The target is a bacterial acyl carrier protein, a small helical protein of the kind that shuttles acyl chains between enzymes. The site is a largely helical surface where acidic side chains lie among hydrophobic patches, and the binder is an antibody Fv. All structures and outcomes here come from computation, and none has been measured.

Target sequence: MDFSQDELKMVRFFVEREGDGILASIREIDFITEGIIDSLDMISLAVFIEKNFGKKLDLTDKNILKAVSRFDSLMSLIGQ

Starting design: VH: QVQLVQSGAEVRKPGASTKVSCKASGYLLSLKMIHWVRQAPGQGLEWMGIIYLRSGITTYAQKLQGRVTMTRDTSTSTVYMELSSLRSEDTAVYYCARMLKYNIVTGISSGYWGQGTLVTVSS VL: QSVLTQPSSVSGTPGQRVTISCSGSSSSFERYYINWYQQLPGTAPKLLIYGNNKRLSGVPDRFSGSKSGTSASLAISGLQSEDEADYYCAAADPSINEYVFGGGTKLTVL

The two are predicted to dock like this:
Amino acid sequence: MDFSQDELKMVRFFVEREGDGILASIREIDFITEGIIDSLDMISLAVFIEKNFGKKLDLTDKNILKAVSRFDSLMSLIGQ
Amino acid sequence: QVQLVQSGAEVRKPGASTKVSCKASGYLLSLKMIHWVRQAPGQGLEWMGIIYLRSGITTYAQKLQGRVTMTRDTSTSTVYMELSSLRSEDTAVYYCARMLKYNIVTGISSGYWGQGTLVTVSS
Amino acid sequence: QSVLTQPSSVSGTPGQRVTISCSGSSSSFERYYINWYQQLPGTAPKLLIYGNNKRLSGVPDRFSGSKSGTSASLAISGLQSEDEADYYCAAADPSINEYVFGGGTKLTVL
């Protein structure tokens, strides 16, 4: 399944940190469980999303934290 | 600094299985994921799959689906790749790799590749 | 057949500039992030360029990557004898959930 334009922009965050091999399974993993995103990465992720999508995330919100842990829910969050 | 050290060369008969090990010299879970790539003699690189080390979740190349299994043992800092129902075209050097890594001070750098394991399938 | 197509060989003389092409058969090729690997004889591959044109730390600046339309290129200026190696382009292909390598290009320095 190809990426949308927004998805192509979002995957840059992951590719620049993990390499583009992660894209083979990016919709199938939980980023927190796998250690792809830790507490320091959350700050960088929030900055990236605000810079590239104009969306300010409240990372103290448990629902937001759950949403960013998986690619499809992260992209749904960005699309709101 | 992490090193990936693979098991030694093997000779197998068609129809057998092989299980190649890849031991990390440091903390395995800090690598997050490991790819497997093979290269038949005189041929190009072929991606086989990826394993995520905390959960054990895998994604395999569709060509190899059903014959390949990747596992890990965090207590021994070792990742395994098993290929079953071997054929002569499976003769190759098999590599484990962390392809790229990020460091907040130095940026993006080449990751870690094992030295390779030659598996020869011959009758 | 490889999704990513490279010439089988390229040659040059010391000091010259050579390019190695990588093209895709997909209409979405221009959306891919192309990486370039160098493989010296008897060794594991080494990443040189990621994200189409981003050079890794420690890679000489005479190596450069570019991408335009349905083609990507690795350029090596000031060619040196130690550049003789096999070179692979590579990319993740999310449509098939695989990472793919090009067929590889043998660079000979004459």

Numbering runs sequentially along each chain, without a standard antibody scheme. Binder residues are marked VH or VL, and unmarked residues belong to the target. Each step makes one substitution in the baseline, the best design so far.

## Step 1: VH Tyr52Leu

VH Tyr52Leu is classed as strongly affinity-reducing in the prediction. This CDR-H2 tyrosine hydrogen-bonds to target Ser25 and packs against Ser25, Ile29 and Glu34. With leucine, no reliable binding pose emerges, so its contacts cannot be described. Presumably a shorter, branched side chain cannot replace a broad ring with a polar tip.

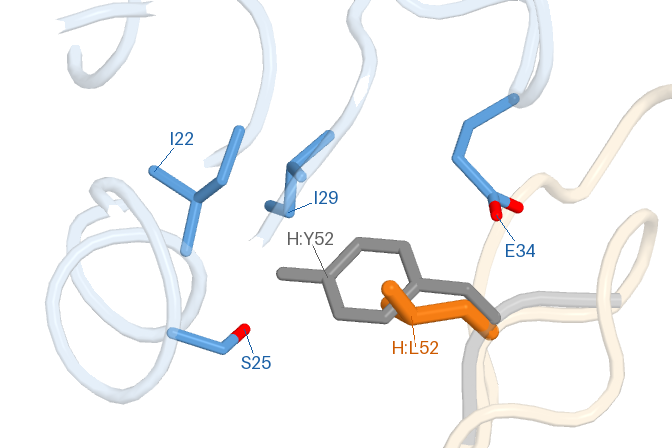
VH Tyr52Leu beside target Ile22, Ser25, Ile29 and Glu34, with the old side chain gray, the new one orange and target residues blue. These views use one predicted model apiece and draw its polar contacts as dashes; a bond that most other predictions lack is treated as absent in the text.

## Step 2: VH Arg54Trp

VH Arg54Trp is predicted to be binding-neutral. In CDR-H2, arginine lies against target Thr33 and Glu34, and tryptophan does the same, while VL Tyr33 picks up Val11. The arginine makes no salt bridge to Glu34, which may be why its charge is dispensable. The starting design remains the baseline.

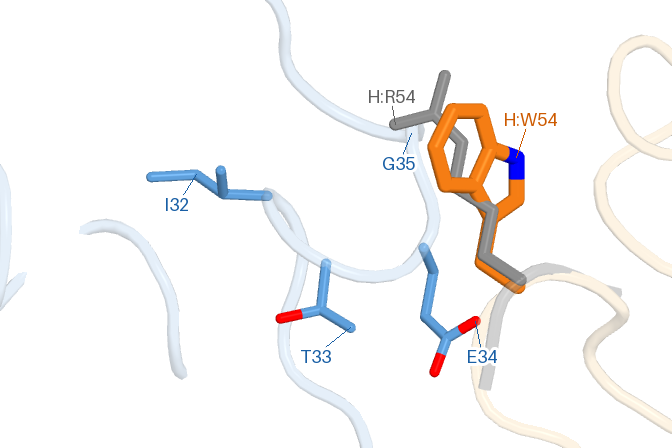
VH Arg54Trp with target Ile32, Thr33, Glu34 and Gly35.

## Step 3: VH Tyr52Asn

Following VH Tyr52Asn, the target is expected to be bound far worse than by the baseline. Again the complex cannot be modelled with confidence. Asparagine could in principle hydrogen-bond to Ser25, but it offers little surface for Ile29 and Glu34, suggesting that polarity alone does not replace the tyrosine.

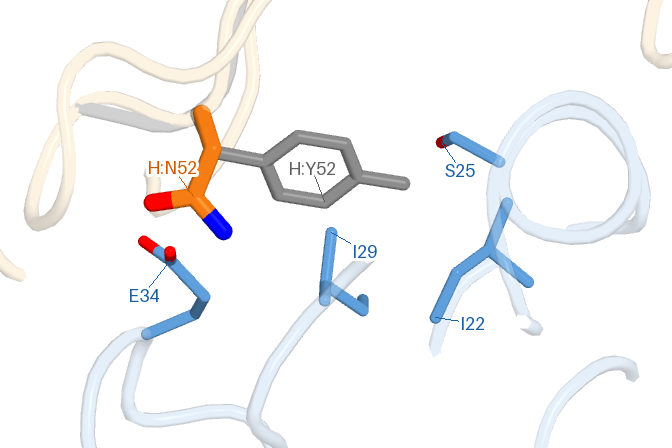
VH Tyr52Asn, laid onto the earlier design's pose, with target Ile22, Ser25, Ile29 and Glu34.

## Step 4: VL Arg31Asp

The prediction puts VL Arg31Asp in the affinity-enhancing class, and it becomes the baseline. The CDR-L1 arginine hydrogen-bonds to the backbone of target Phe3 and touches Leu8, whereas aspartate keeps only the Leu8 contact. Elsewhere, VH Thr59 gains a hydrogen bond to Ser25, VL Lys54 packs against Glu16, and VH Arg54 lets go of Thr33.

The local contacts do not explain the improvement. Removing a positive charge near target Arg12 might help, as might the small shifts across the interface.

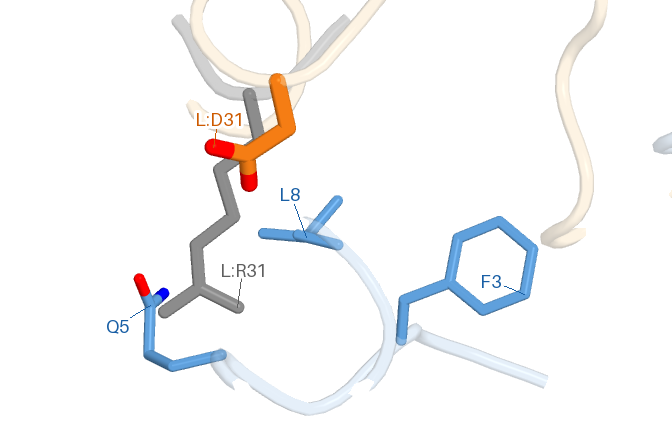
VL Arg31Asp with target Phe3, Gln5 and Leu8.

## Step 5: VH Leu100Phe

VH Leu100Phe is a predicted gain for binding and is carried forward. Leucine in CDR-H3 covers target Glu18 and Gly19, and phenylalanine extends that coverage to Arg17. A flat ring plausibly suits this stretch, where glycine leaves the backbone accessible and the long charged side chains offer nonpolar stems.

Contacts also shift around Asp20, which gains VL Asn35 packing and a backbone hydrogen bond from VL Gly51. VL Ala92 leaves Asp20 for Ala24, and VH Thr59 loses its bond to Ser25.

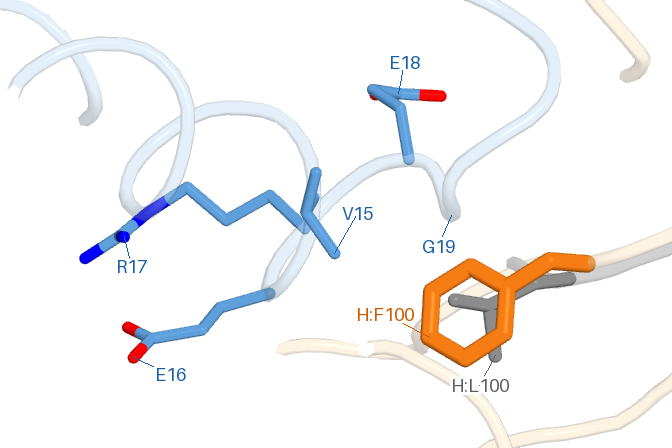
VH Leu100Phe with target Val15, Glu16, Arg17, Glu18 and Gly19.

## Step 6: VH Lys32Ile

With VH Lys32Ile, the target should be bound about as well as by the baseline, according to the prediction. The CDR-H1 lysine forms a salt bridge with target Glu18, hydrogen-bonds to the Gly35 backbone and packs against Gly35 and Ile36. Isoleucine keeps only Ile36, and VL Tyr33 trades Leu8 and Val11 for Asp20. Hydrophobic contact with Ile36 may offset the lost polar bonds, but lysine stays.

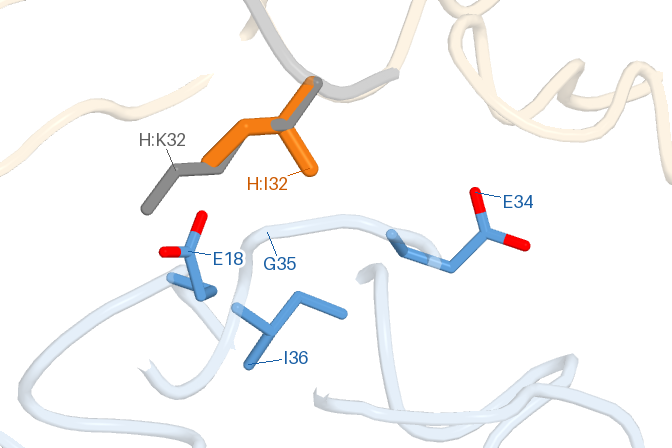
VH Lys32Ile with target Glu18, Glu34, Gly35 and Ile36.

## Step 7: VH Tyr52Asn

Retried on the current baseline, VH Tyr52Asn is classed by the prediction as strongly affinity-reducing. The tyrosine holds Ser25, Ile29 and Glu34 as before, while the asparagine variant yields no trustworthy pose. The two accepted substitutions apparently cannot make up for the missing ring.

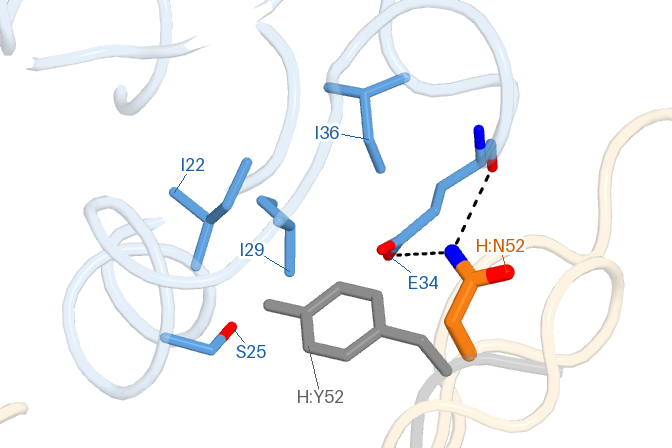
VH Tyr52Asn with target Ile22, Ser25, Ile29, Glu34 and Ile36.

## Step 8: VH Lys32Met

VH Lys32Met is a computed loss for binding and is dropped. Methionine touches only target Gly35, giving up the Glu18 salt bridge, the backbone hydrogen bond and the Ile36 contact. VH Ser55 also loses its backbone bond to Glu34, although a close approach of like charges between VL Asp93 and Asp2 disappears.

Isoleucine lost the salt bridge too without a net penalty, so charge cannot be the whole explanation. The difference may be that methionine retains neither Glu18 nor Ile36.

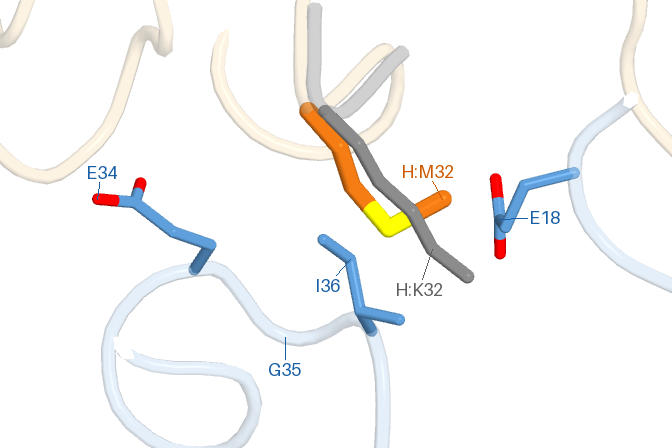
VH Lys32Met with target Glu18, Glu34, Gly35 and Ile36.

## Step 9: VH Met33Ile

After VH Met33Ile, predicted binding is about level with the baseline, which stands. This CDR-H1 methionine only grazes target Glu18 and Ile36, and isoleucine only brushes Ile22. VH Tyr52 gains contact with Ile22, VH Ser55 loses its backbone bond to Glu34, and the VL contacts with Asp20 reshuffle. Neither side chain appears engaged enough for the exchange to matter.

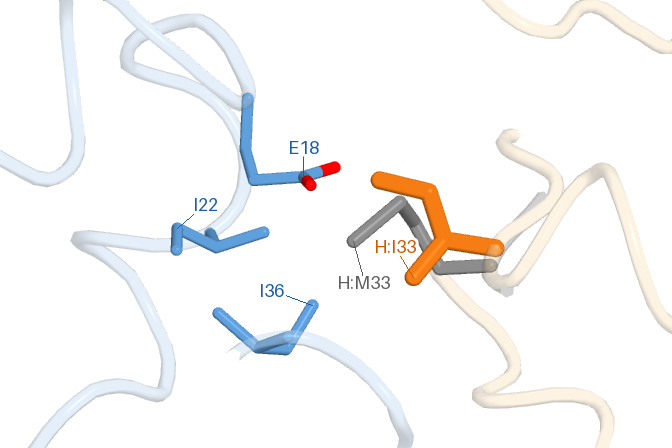
VH Met33Ile with target Glu18, Ile22 and Ile36.

## Step 10: VL Ala92Phe

VL Ala92Phe falls in the strongly affinity-enhancing class of predictions and becomes the baseline. Alanine in CDR-L3 touches target Leu23 and Ala24. Phenylalanine keeps both and reaches Phe3, probably filling space over a hydrophobic patch that a methyl group cannot span.

In addition, VH Thr59 packs against Ala24 and regains its bond to Ser25, and VH Tyr102 forms a backbone-to-backbone hydrogen bond with Arg17. VL Tyr33 loses Leu8 and Val11, and VL Asn35 stops packing against Asp20, so some of the effect may come from the whole Fv reseating.

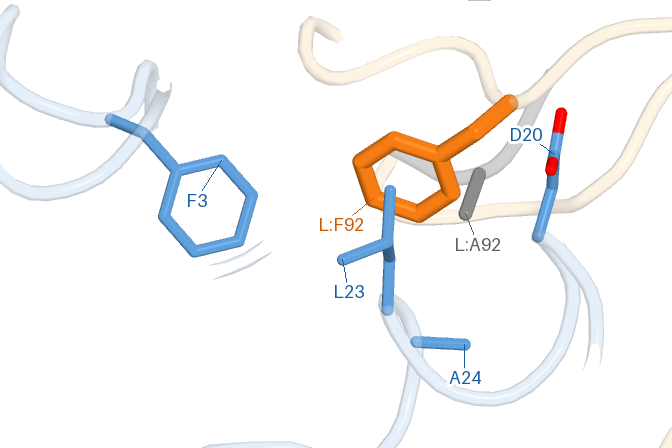
VL Ala92Phe with target Phe3, Asp20, Leu23 and Ala24.

## Step 11: VH Tyr102Phe

VH Tyr102Phe is modelled as binding-neutral and is not adopted. Both residues at this CDR-H3 position rest against target Arg17 and share a backbone-to-backbone hydrogen bond with it. The tyrosine hydroxyl has no bonding partner on the target, so removing it would be expected to cost little.

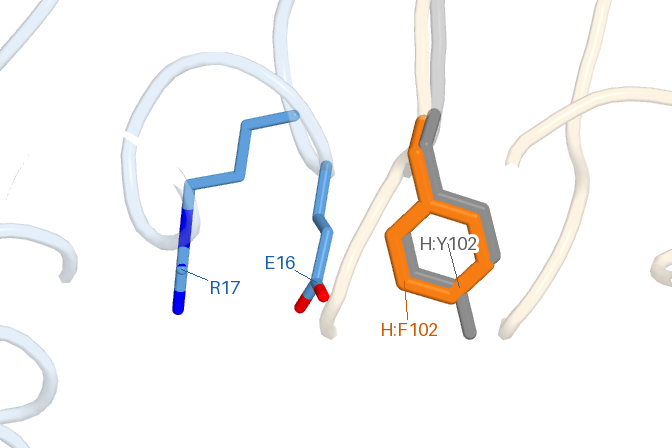
VH Tyr102Phe with target Glu16 and Arg17.

## Step 12: VH Tyr52Asn

Following VH Tyr52Asn in this background, the target is predicted to be bound worse than by the baseline, so tyrosine stays. This time there is a pose to inspect. Asparagine keeps the Ser25 hydrogen bond and the Ile29 contact, but loses the packing against Ser25 and Glu34. VH Lys32 and VH Met33 add some packing, while VH Thr59, VL Tyr32 and VL Tyr33 lose their hold on Ser25, Leu23 and Glu16, respectively.

The penalty is milder than before, perhaps because VL Phe92 now steadies the complex. That it persists with the hydrogen bond intact suggests the ring itself matters.

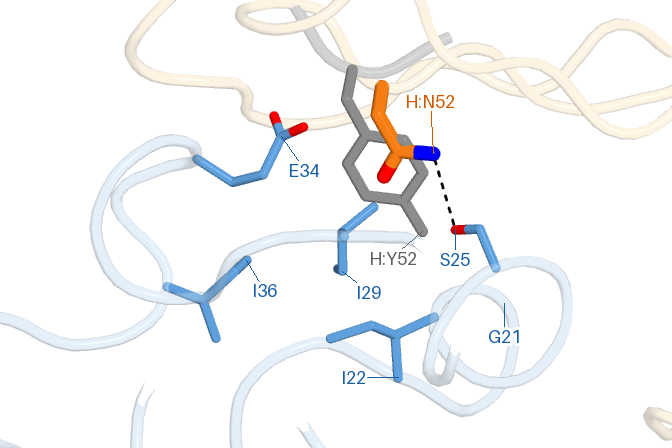
VH Tyr52Asn with target Gly21, Ile22, Ser25, Ile29, Glu34 and Ile36.

## Step 13: VH Ile104Thr

The prediction classes VH Ile104Thr as affinity-neutral, leaving the baseline unchanged. The CDR-H3 isoleucine makes only glancing contact with target Arg17, Leu40 and Ser44, and threonine settles against Arg17. This looks like an edge position, where a smaller, more polar side chain has little hydrophobic contact to lose.

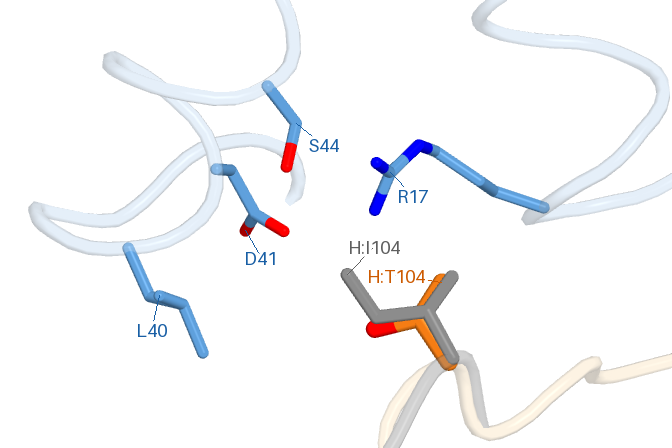
VH Ile104Thr with target Arg17, Leu40, Asp41 and Ser44.

## Step 14: VL Phe92Leu

VL Phe92Leu is a predicted loss for binding, so phenylalanine is retained. Leucine still covers target Leu23 and Ala24 and adds a backbone hydrogen bond to Asp20, but it falls short of Phe3. Elsewhere, VL Tyr99 gains Gly21 and VL Tyr33 loses its bond to Glu16. Alanine and leucine both miss Phe3 and both trail phenylalanine, which points to that aromatic contact as the likely advantage.

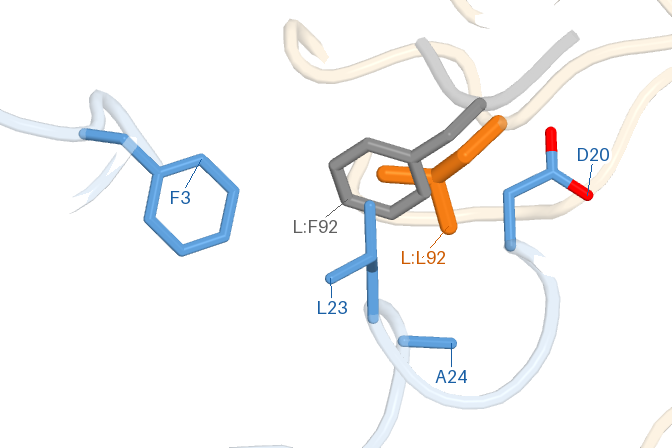
VL Phe92Leu with target Phe3, Asp20, Leu23 and Ala24.

## Step 15: VH Tyr102Leu

With VH Tyr102Leu, the target is expected to be bound about as well as by the baseline, and tyrosine remains. Leucine preserves both the packing against Arg17 and the backbone hydrogen bond. Even the ring seems optional here, probably because the bond uses only main-chain atoms and any of these three side chains can lie along the arginine.

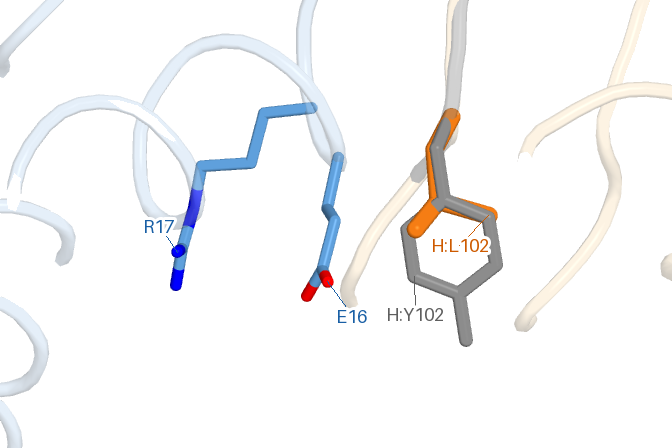
VH Tyr102Leu with target Glu16 and Arg17.

## Step 16: VH Thr59Met

VH Thr59Met is computed to be affinity-neutral and is not kept. The CDR-H2 threonine touches target Ala24 and hydrogen-bonds to Ser25, whereas methionine packs against both without the bond. VL Tyr99 gains Gly21, and VL Tyr33 loses its bond to Glu16. The added packing may roughly balance the lost hydrogen bonds.

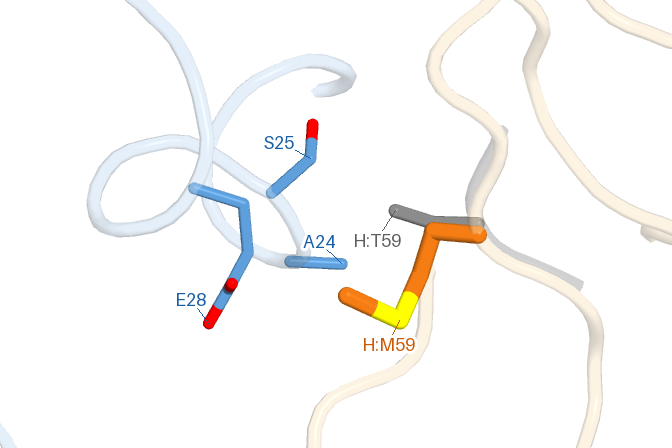
VH Thr59Met with target Ala24, Ser25 and Glu28.

## The best design and what the target wants

The best design is the one from step 10, carrying VL Arg31Asp, VH Leu100Phe and VL Ala92Phe. It is predicted to bind far better than the starting design, with a confidently modelled interface.

Final design: VH: QVQLVQSGAEVRKPGASTKVSCKASGYLLSLKMIHWVRQAPGQGLEWMGIIYLRSGITTYAQKLQGRVTMTRDTSTSTVYMELSSLRSEDTAVYYCARMFKYNIVTGISSGYWGQGTLVTVSS VL: QSVLTQPSSVSGTPGQRVTISCSGSSSSFEDYYINWYQQLPGTAPKLLIYGNNKRLSGVPDRFSGSKSGTSASLAISGLQSEDEADYYCAAFDPSINEYVFGGGTKLTVL

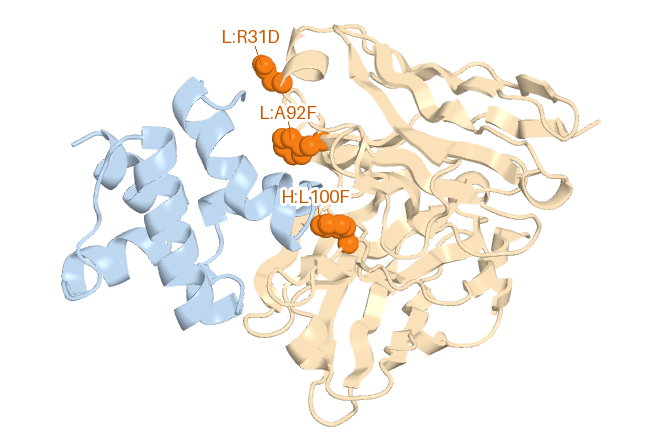
The whole final complex, with the target pale blue, the binder pale orange and the side chains that differ from the start as orange spheres.

The predictions favor aromatic side chains at three positions. VH 52 wants tyrosine, which bonds to Ser25 while covering Ile29 and Glu34. VL 92 wants phenylalanine, large enough to span Phe3, Leu23 and Ala24. VH 100 prefers phenylalanine to leucine across Arg17, Glu18 and Gly19.

Around these, the modelled interface uses polar partners for the target's acids: VH Lys32 and VH Arg98 for Glu18, VH Ser55 for Glu34, VL Asn35 for Asp20 and VL Tyr33 for Glu16. Of these, only VH 32 was varied, and it tolerates isoleucine. Positive charge is not favored everywhere, since aspartate outperforms arginine at VL 31, near Leu8 and Arg12.

VH 33, 54, 59, 102 and 104 accept the replacements tried without predicted benefit. The predictions argue against methionine at VH 32, against alanine or leucine at VL 92, and most consistently against replacing the VH Tyr52 ring with a smaller side chain.